# Side-chain changes in a minibinder against an anti-sigma factor antagonist

The binder covers a surface of an anti-sigma factor antagonist from Bacillota that is built from helices and their adjoining loops. Nonpolar side chains line much of this surface, with polar and charged groups at its margins. The binder is a 92-residue miniprotein that meets it through its second and third helices.

Target sequence: MSFQIEKFIEDKKVRIVPVGDLDIVNSKGFKDEVLKLMDENQEILIDGEKLDYMDSTGLGVLISLYKKAKSTNSKLRLTKLKPNIYKLLDITGLNNVFEII

Starting binder sequence: DIEKIIKLFEELLDIAEDLLDALKKKIKANGGKKSLKKRLDGIQAFYDAMGVFADLLKEMIKKDKGDKKAEKEFSKIYKKHKKFLKKELKKL

Co-folded model of the target and the binder:
């Protein structure tokens, strides 16, 4: 099992920890689960500490979550991004779009 | 001029779409070569980002919130994306 999602929920705040590689195999499942959590929570923190790799399908998921957060007026933040993940955001300029703490 | 930058991003989206189509055909013809799939992945990431930036610029126009600082920042992002696509086009 190469991908898992750890969830820590507290008072409509959820910290979501993707574990492993975020690619075409698991991106839809990850997206669907986080969107469901966003329907029930006001603040979503995606913790990248255990996220080893992300490709364009994973980036597409993050963009979808960003759009959802805007439409529902909820807060989406990213944290503990490994250098390779941050670099993808930086080279595309999306580091100016996402709130990274 | 925010409207001009929107048109520039829309032109990049068209170029990126053509490039994605060309690479998909090349991948199919070459049995799914891994290096070509990596190039496709990179172009897809930039394509998706261009869409976000075009949408944000359109929001700025709609809300009358464009300013010279935003024009400068989005122009820098546009030039970065143009340079990337120009390099990928040369590889075809």
């Amino acid at each position: 099992m190469s991908f898992q999602i750890e969830k820590f929920i507290e008072d409509k705040k959820v910290r979501i920890v993707p574990v492993g590689d975020l690619d075409i195999v698991n991106s839809k499942g990850f997206k669907d689960e986080v969107l469901k959590l966003m329907d029930e929570n006001q603040e979503i923190l995606i913790d990248g500490e255990k996220l080893d790799y992300m490709d364009s399908t994973g980036l597409g998921v993050l963009i979808s979550l960003y759009k959802k957060a805007k439409s529902t007026n909820s807060k989406l933040r990213l944290t503990k991004l490994k250098p390779n993940i941050y670099k993808l955001l930086d080279i595309t300029g999306l580091n100016n779009v996402f709130e990274i703490i | 001029d925010i409207e001009k930058i929107i048109k520039l991003f829309e032109e990049l989206l068209d170029i990126a779409e053509d490039l994605l189509d060309a690479l998909k055909k090349k991948i199919k013809a070459n049995g799914g070569k891994k290096s070509l799939k990596k190039r496709l992945d990179g172009i897809q990431a930039f394509y998706d980002a261009m869409g976000v930036f075009a949408d944000l610029l359109k929001e700025m126009i709609k809300k009358d919130k464009g300013d010279k600082k935003a024009e400068k920042e989005f122009s820098k992002i546009y030039k970065k994306h143009k340079k990337f696509l120009k390099k990928e086009l040369k590889k075809l």

All structures and binding effects described here are computed rather than measured, and may be mistaken. Each variant carries one change and is compared with the baseline, the best design up to that point.

## Positions across the three helices

The predicted consequence of I77M is greatly weakened binding. The binder's Ile77, in helix 3, only grazes the target's Thr92 and Asn96, yet with methionine the binder cannot be placed reliably. Such light contacts do not explain the loss, although the branched isoleucine may help hold the binder's helices together.

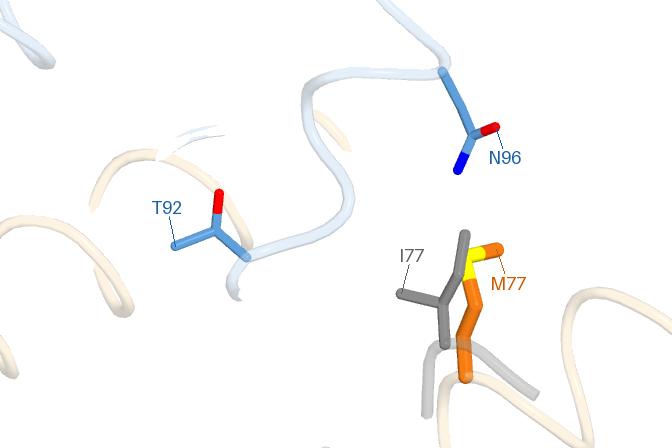
I77M, laid onto the earlier design's pose, with the old side chain in gray, the new one in orange and the target's Thr92 and Asn96 in blue. In every panel, a dashed line is a polar contact in that particular model; the text counts only contacts that most of the models share.

The modelled affinity of the D48E variant comes out behind the baseline. Asp48, in helix 2, brushes the target's Ser56, Gly60 and Ile63, while the longer glutamate reaches a hydrogen bond with the Gly60 backbone. That bond may not repay the cost of drawing a charge out of water toward a largely nonpolar surface.

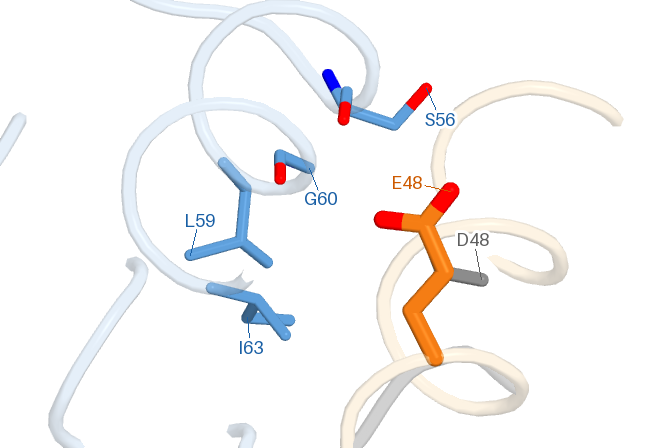
D48E beside the target's Ser56, Leu59, Gly60 and Ile63.

With E3K, predicted binding goes down sharply. Position 3 lies in helix 1, and neither glutamate nor lysine keeps a contact with the target. The change reverses a charge, but the contacts offer no explanation for the result.

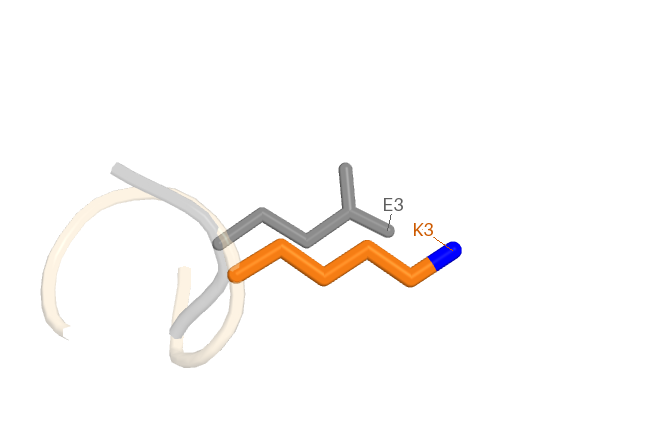
E3K, with no target residue near enough to draw.

K80V is expected to weaken binding severely. Lys80, in helix 3, donates a hydrogen bond to the backbone of the target's Asp90 and rests against Ile91. Valine cannot make that bond and only skims Ile91. The binder's Ala49 gains contact with the target's Thr92, but this apparently does not compensate.

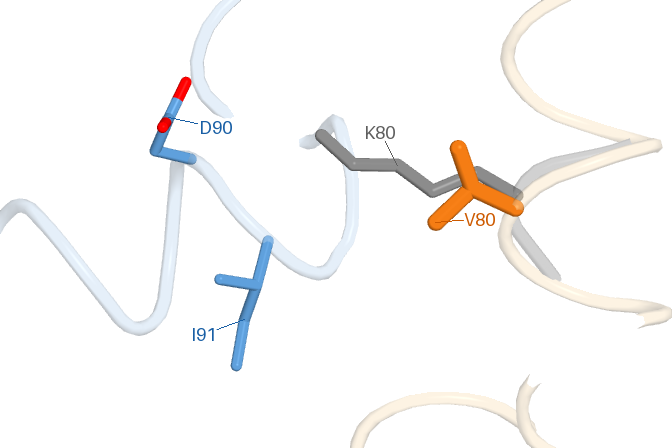
K80V beside the target's Asp90 and Ile91.

## The polar contacts at Ser56 and Lys70

In computed affinity, the D41E variant falls far behind the baseline. Asp41, in helix 2, sits against the target's Ser56 and hydrogen-bonds to both its side chain and its backbone, despite the like charge of the target's Asp55 nearby. With glutamate, no dependable arrangement of the complex emerges. The charge is unchanged, so the extra methylene probably puts the carboxylate out of register.

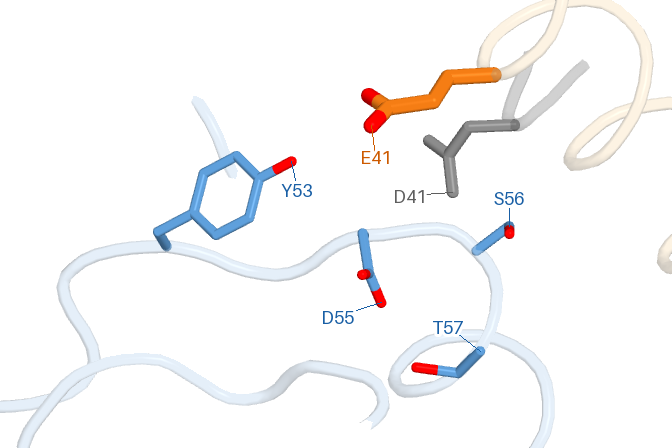
D41E beside the target's Tyr53, Asp55, Ser56 and Thr57.

Modelled binding also drops steeply with D41L. Leucine removes the like-charge pairing with the target's Asp55 and still lies against Ser56, but it can hydrogen-bond there only through its own backbone. The binder's Gln44 loses its contact with Ser56 as well. Together, the two variants suggest that this site needs a short hydrogen-bond acceptor.

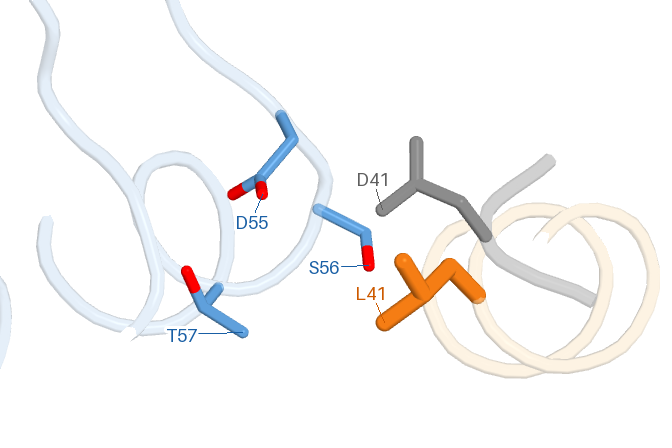
D41L beside the target's Asp55, Ser56 and Thr57.

The expected result of E59D is weaker binding. The binder's Glu59, in helix 2, forms a salt bridge with the target's Lys70, and aspartate keeps it. The contacts therefore do not account for the loss. The shorter side chain may pair less comfortably, and aspartate generally favors a helix less than glutamate does.

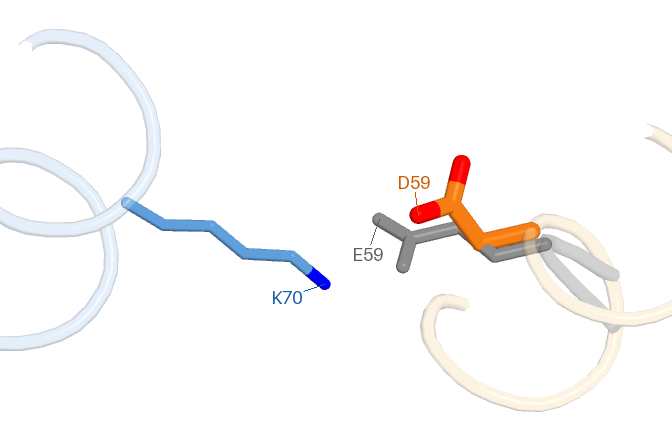
E59D beside the target's Lys70.

The Q44M variant trails the baseline by a wide margin in predicted affinity. Gln44, roughly one helical turn from Asp41, lies against the target's Ser56, whereas the methionine variant has no trustworthy placement on the target. Methionine is similar in length but lacks a polar tip, which may matter beside a serine.

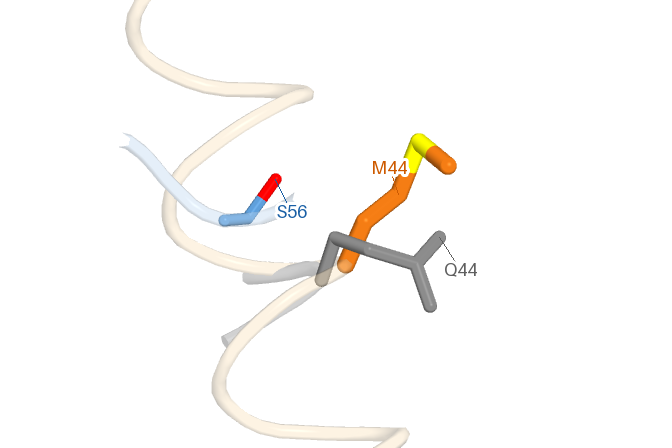
Q44M, laid onto the earlier design's pose, beside the target's Ser56.

## The surface from Ser56 to Val97

With F53V, computed binding falls a long way. The binder's Phe53, in helix 2, spreads its ring over the target's Thr92, Gly93, Leu94 and Val97. Valine leaves the binding mode uncertain. It is nonpolar too, but probably too small to cover this patch.

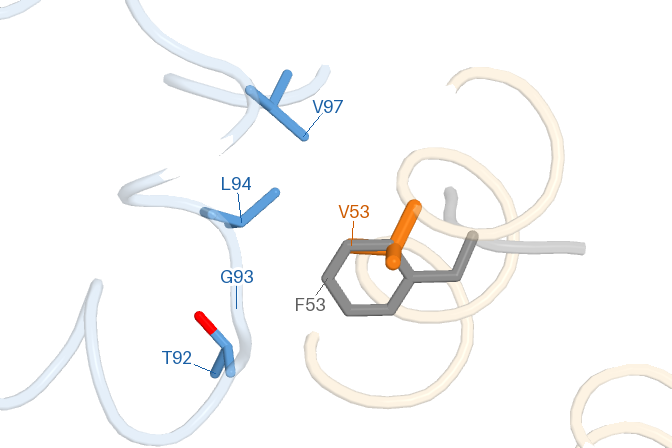
F53V beside the target's Thr92, Gly93, Leu94 and Val97.

F53Y brings a large predicted weakening of binding. Tyrosine retains the ring that covers the target's Leu94 and Val97, yet the complex again cannot be modelled with confidence. The added hydroxyl may crowd the site or be buried without a partner, which suggests that both size and polarity matter here.

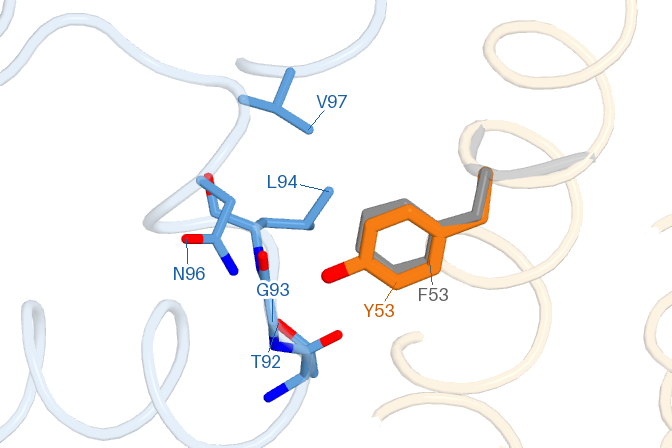
F53Y, laid onto the earlier design's pose, beside the target's Thr92, Gly93, Leu94, Asn96 and Val97.

Set against the baseline, the D48N variant comes out behind in expected affinity. Asparagine keeps aspartate's faint contacts with the target's Ser56, Gly60 and Ile63. Elsewhere, the binder's Ala49 meets the target's Thr92, and its Glu73 gains a hydrogen bond to Asn96. These additions bring no net benefit, and removing the charge at position 48 is not in itself enough.

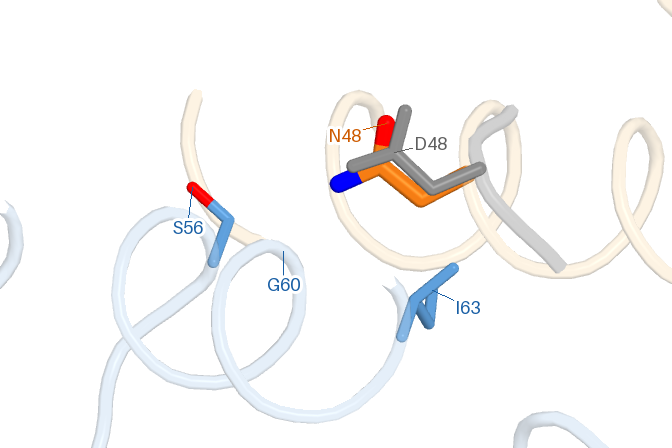
D48N beside the target's Ser56, Gly60 and Ile63.

Predicted binding goes down greatly with K80L. Leucine brushes the target's Asp90, Ile91, Thr92 and Gly93, but gives up both the hydrogen bond to the Asp90 backbone and the firmer contact with Ile91. As with valine, a purely nonpolar side chain seems poorly suited to a position facing a backbone carbonyl.

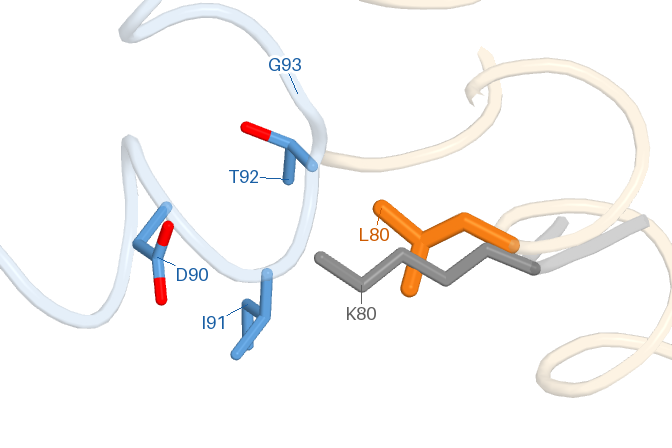
K80L beside the target's Asp90, Ile91, Thr92 and Gly93.

The modelled consequence of A45T is much weaker binding. Ala45, in helix 2, lies in light contact with the target's Ser56, Leu59, Leu88 and Thr92. Threonine adds a hydrogen bond to the Ser56 backbone and presses against Leu59. Despite these gains, a branched, polar side chain may be too much for the space, and it is also less favorable in a helix.

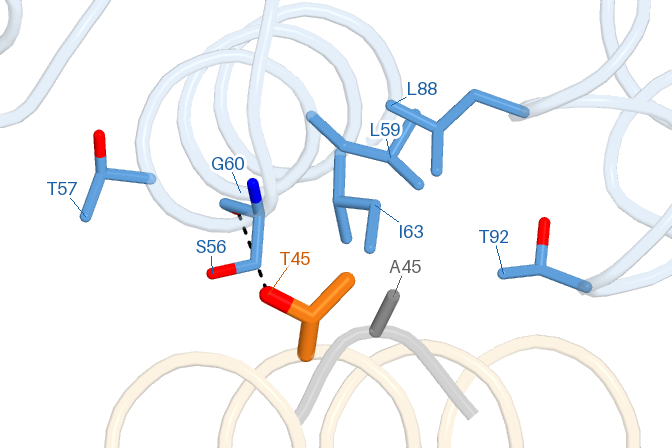
A45T beside the target's Ser56, Thr57, Leu59, Gly60, Ile63, Leu88 and Thr92.

The predicted affinity of the D48L variant comes out ahead of the baseline. Leucine touches the target's Ser56, Gly60 and Ile63 as lightly as aspartate does, so new contacts do not explain the gain. Given the losses with glutamate and asparagine, a plausible reading is that this surface prefers a nonpolar neighbor, with leucine's preference for helices perhaps helping. D48L is carried forward into the baseline.

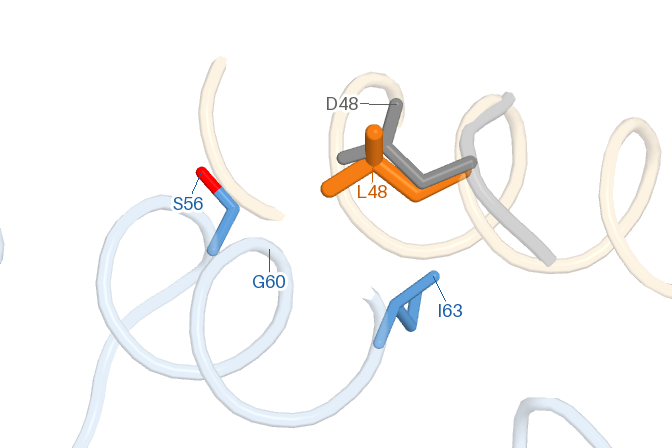
D48L beside the target's Ser56, Gly60 and Ile63.

With G42L, computed binding goes up. Gly42, in helix 2, has no lasting contact with the target, while leucine just reaches the target's Leu88 and Ile91. It may add a little nonpolar burial, and replacing a flexible glycine may steady the helix next to Asp41. The baseline now carries both D48L and G42L.

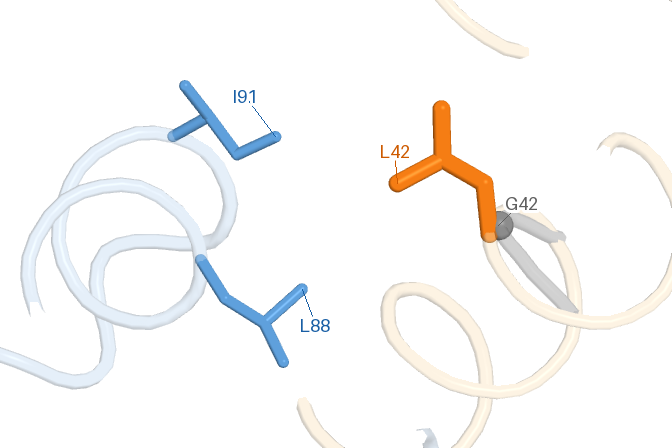
G42L beside the target's Leu88 and Ile91.

## The periphery of the interface

E3K, applied to this baseline, is predicted to preserve binding. Once again, neither side chain at this helix 1 position holds a contact with the target. The same change carries a large predicted penalty in the starting design, so its effect appears to depend on the surrounding sequence, for reasons the contacts do not reveal. The baseline keeps Glu3.

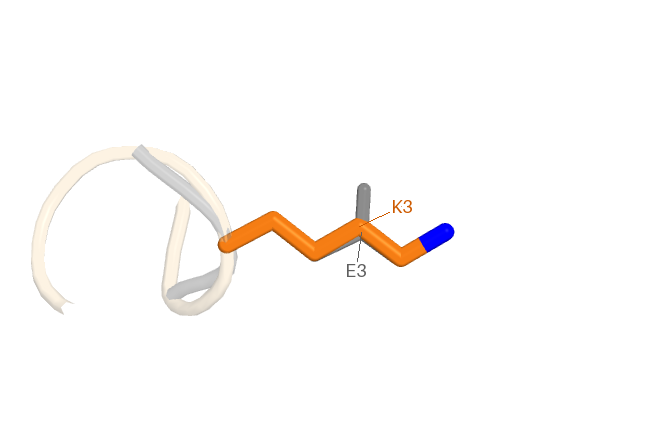
E3K, with no target residue within drawing range.

The K80Q variant comes out about even with the baseline in modelled affinity. Here Lys80 still bonds to the backbone of the target's Asp90 but no longer rests against Ile91, and glutamine makes no persistent contact at all. The bond thus seems dispensable in this background. Glutamine may be tolerated because it is polar, but valine and leucine are tested on a different baseline, which limits the comparison. Lys80 is retained.

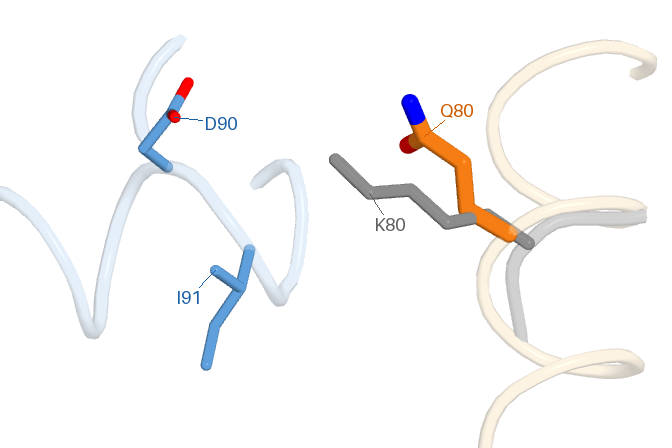
K80Q beside the target's Asp90 and Ile91.

With Q44K, expected binding stays essentially level. Lysine only grazes the target's Ser56, where glutamine sits more closely. Unlike methionine, both have polar ends, so polarity may count for more than close contact, although the altered baseline could also explain the tolerance. Gln44 stays in place.

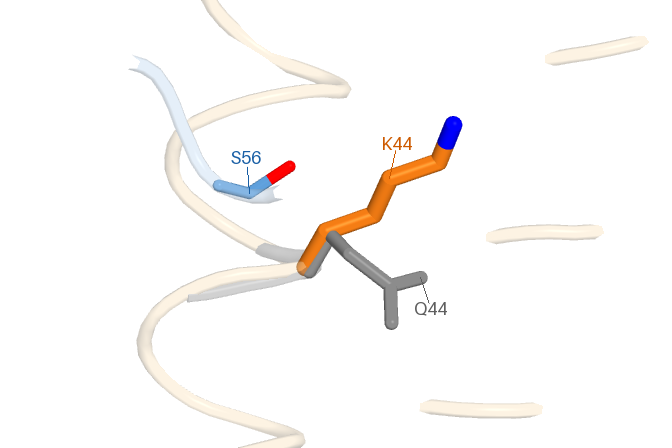
Q44K beside the target's Ser56.

The computed effect of K63S is to leave binding about the same. The binder's Lys63, in helix 2, has no sustained contact with the target, and neither does serine. This is consistent with a position outside the interface, and the change is not adopted.

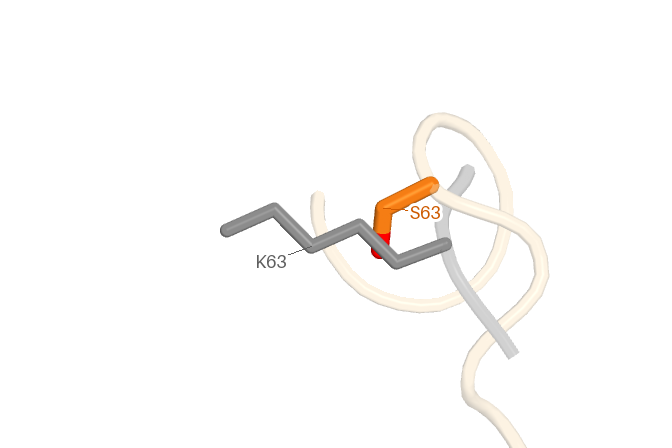
K63S, with no target residue near enough to draw.

## The complex as a whole

The best design combines D48L and G42L. It is predicted to bind far better than the starting design, and its interface is modelled with confidence.

Final binder sequence: DIEKIIKLFEELLDIAEDLLDALKKKIKANGGKKSLKKRLDLIQAFYLAMGVFADLLKEMIKKDKGDKKAEKEFSKIYKKHKKFLKKELKKL

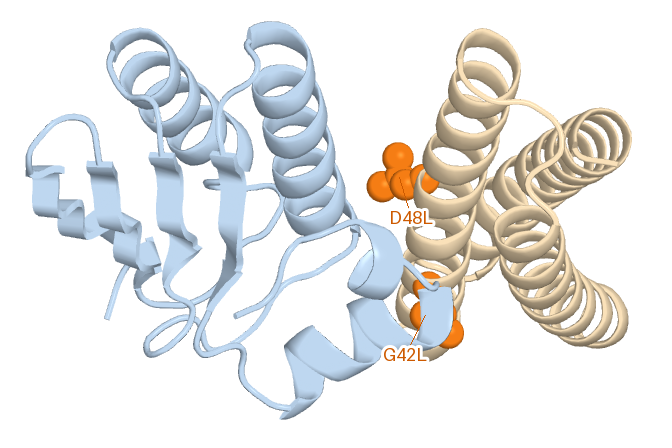
The final complex, with the target in pale blue, the binder in pale orange and the side chains changed from the start as orange spheres.

## What this target wants from a binder

The predictions favor a helix that lays nonpolar side chains across the target's hydrophobic surface. The binder's Phe46 covers Ile91 and Thr92, Ala49 meets Leu94, Val52 contacts Ile63, Leu94 and Val97, and Phe53 lies over Gly93, Leu94 and Val97. Of these four positions only 53 is varied, and it favors phenylalanine over a smaller or hydroxylated side chain. Leucine is preferred at positions 42 and 48, even though its contacts are light, and the small alanine is preferred to threonine at 45.

At the margins, the predictions favor polar groups of the right reach: aspartate at binder position 41 for the target's Ser56, and glutamate at 59 for Lys70. The binder's His81, left untested, hydrogen-bonds to the backbone of the target's Thr92. Positions 44 and 80 appear to accept either glutamine or lysine once both leucines are present, while position 77 favors isoleucine over methionine.

The changes to avoid, by these predictions, are nonpolar replacements at binder positions 41, 44 and 80, polar side chains at 48, and exchanges between aspartate and glutamate at 41 and 59. An extra hydrogen bond is not sufficient grounds for a change, since D48E, D48N and A45T each add one and are all predicted to bind more weakly.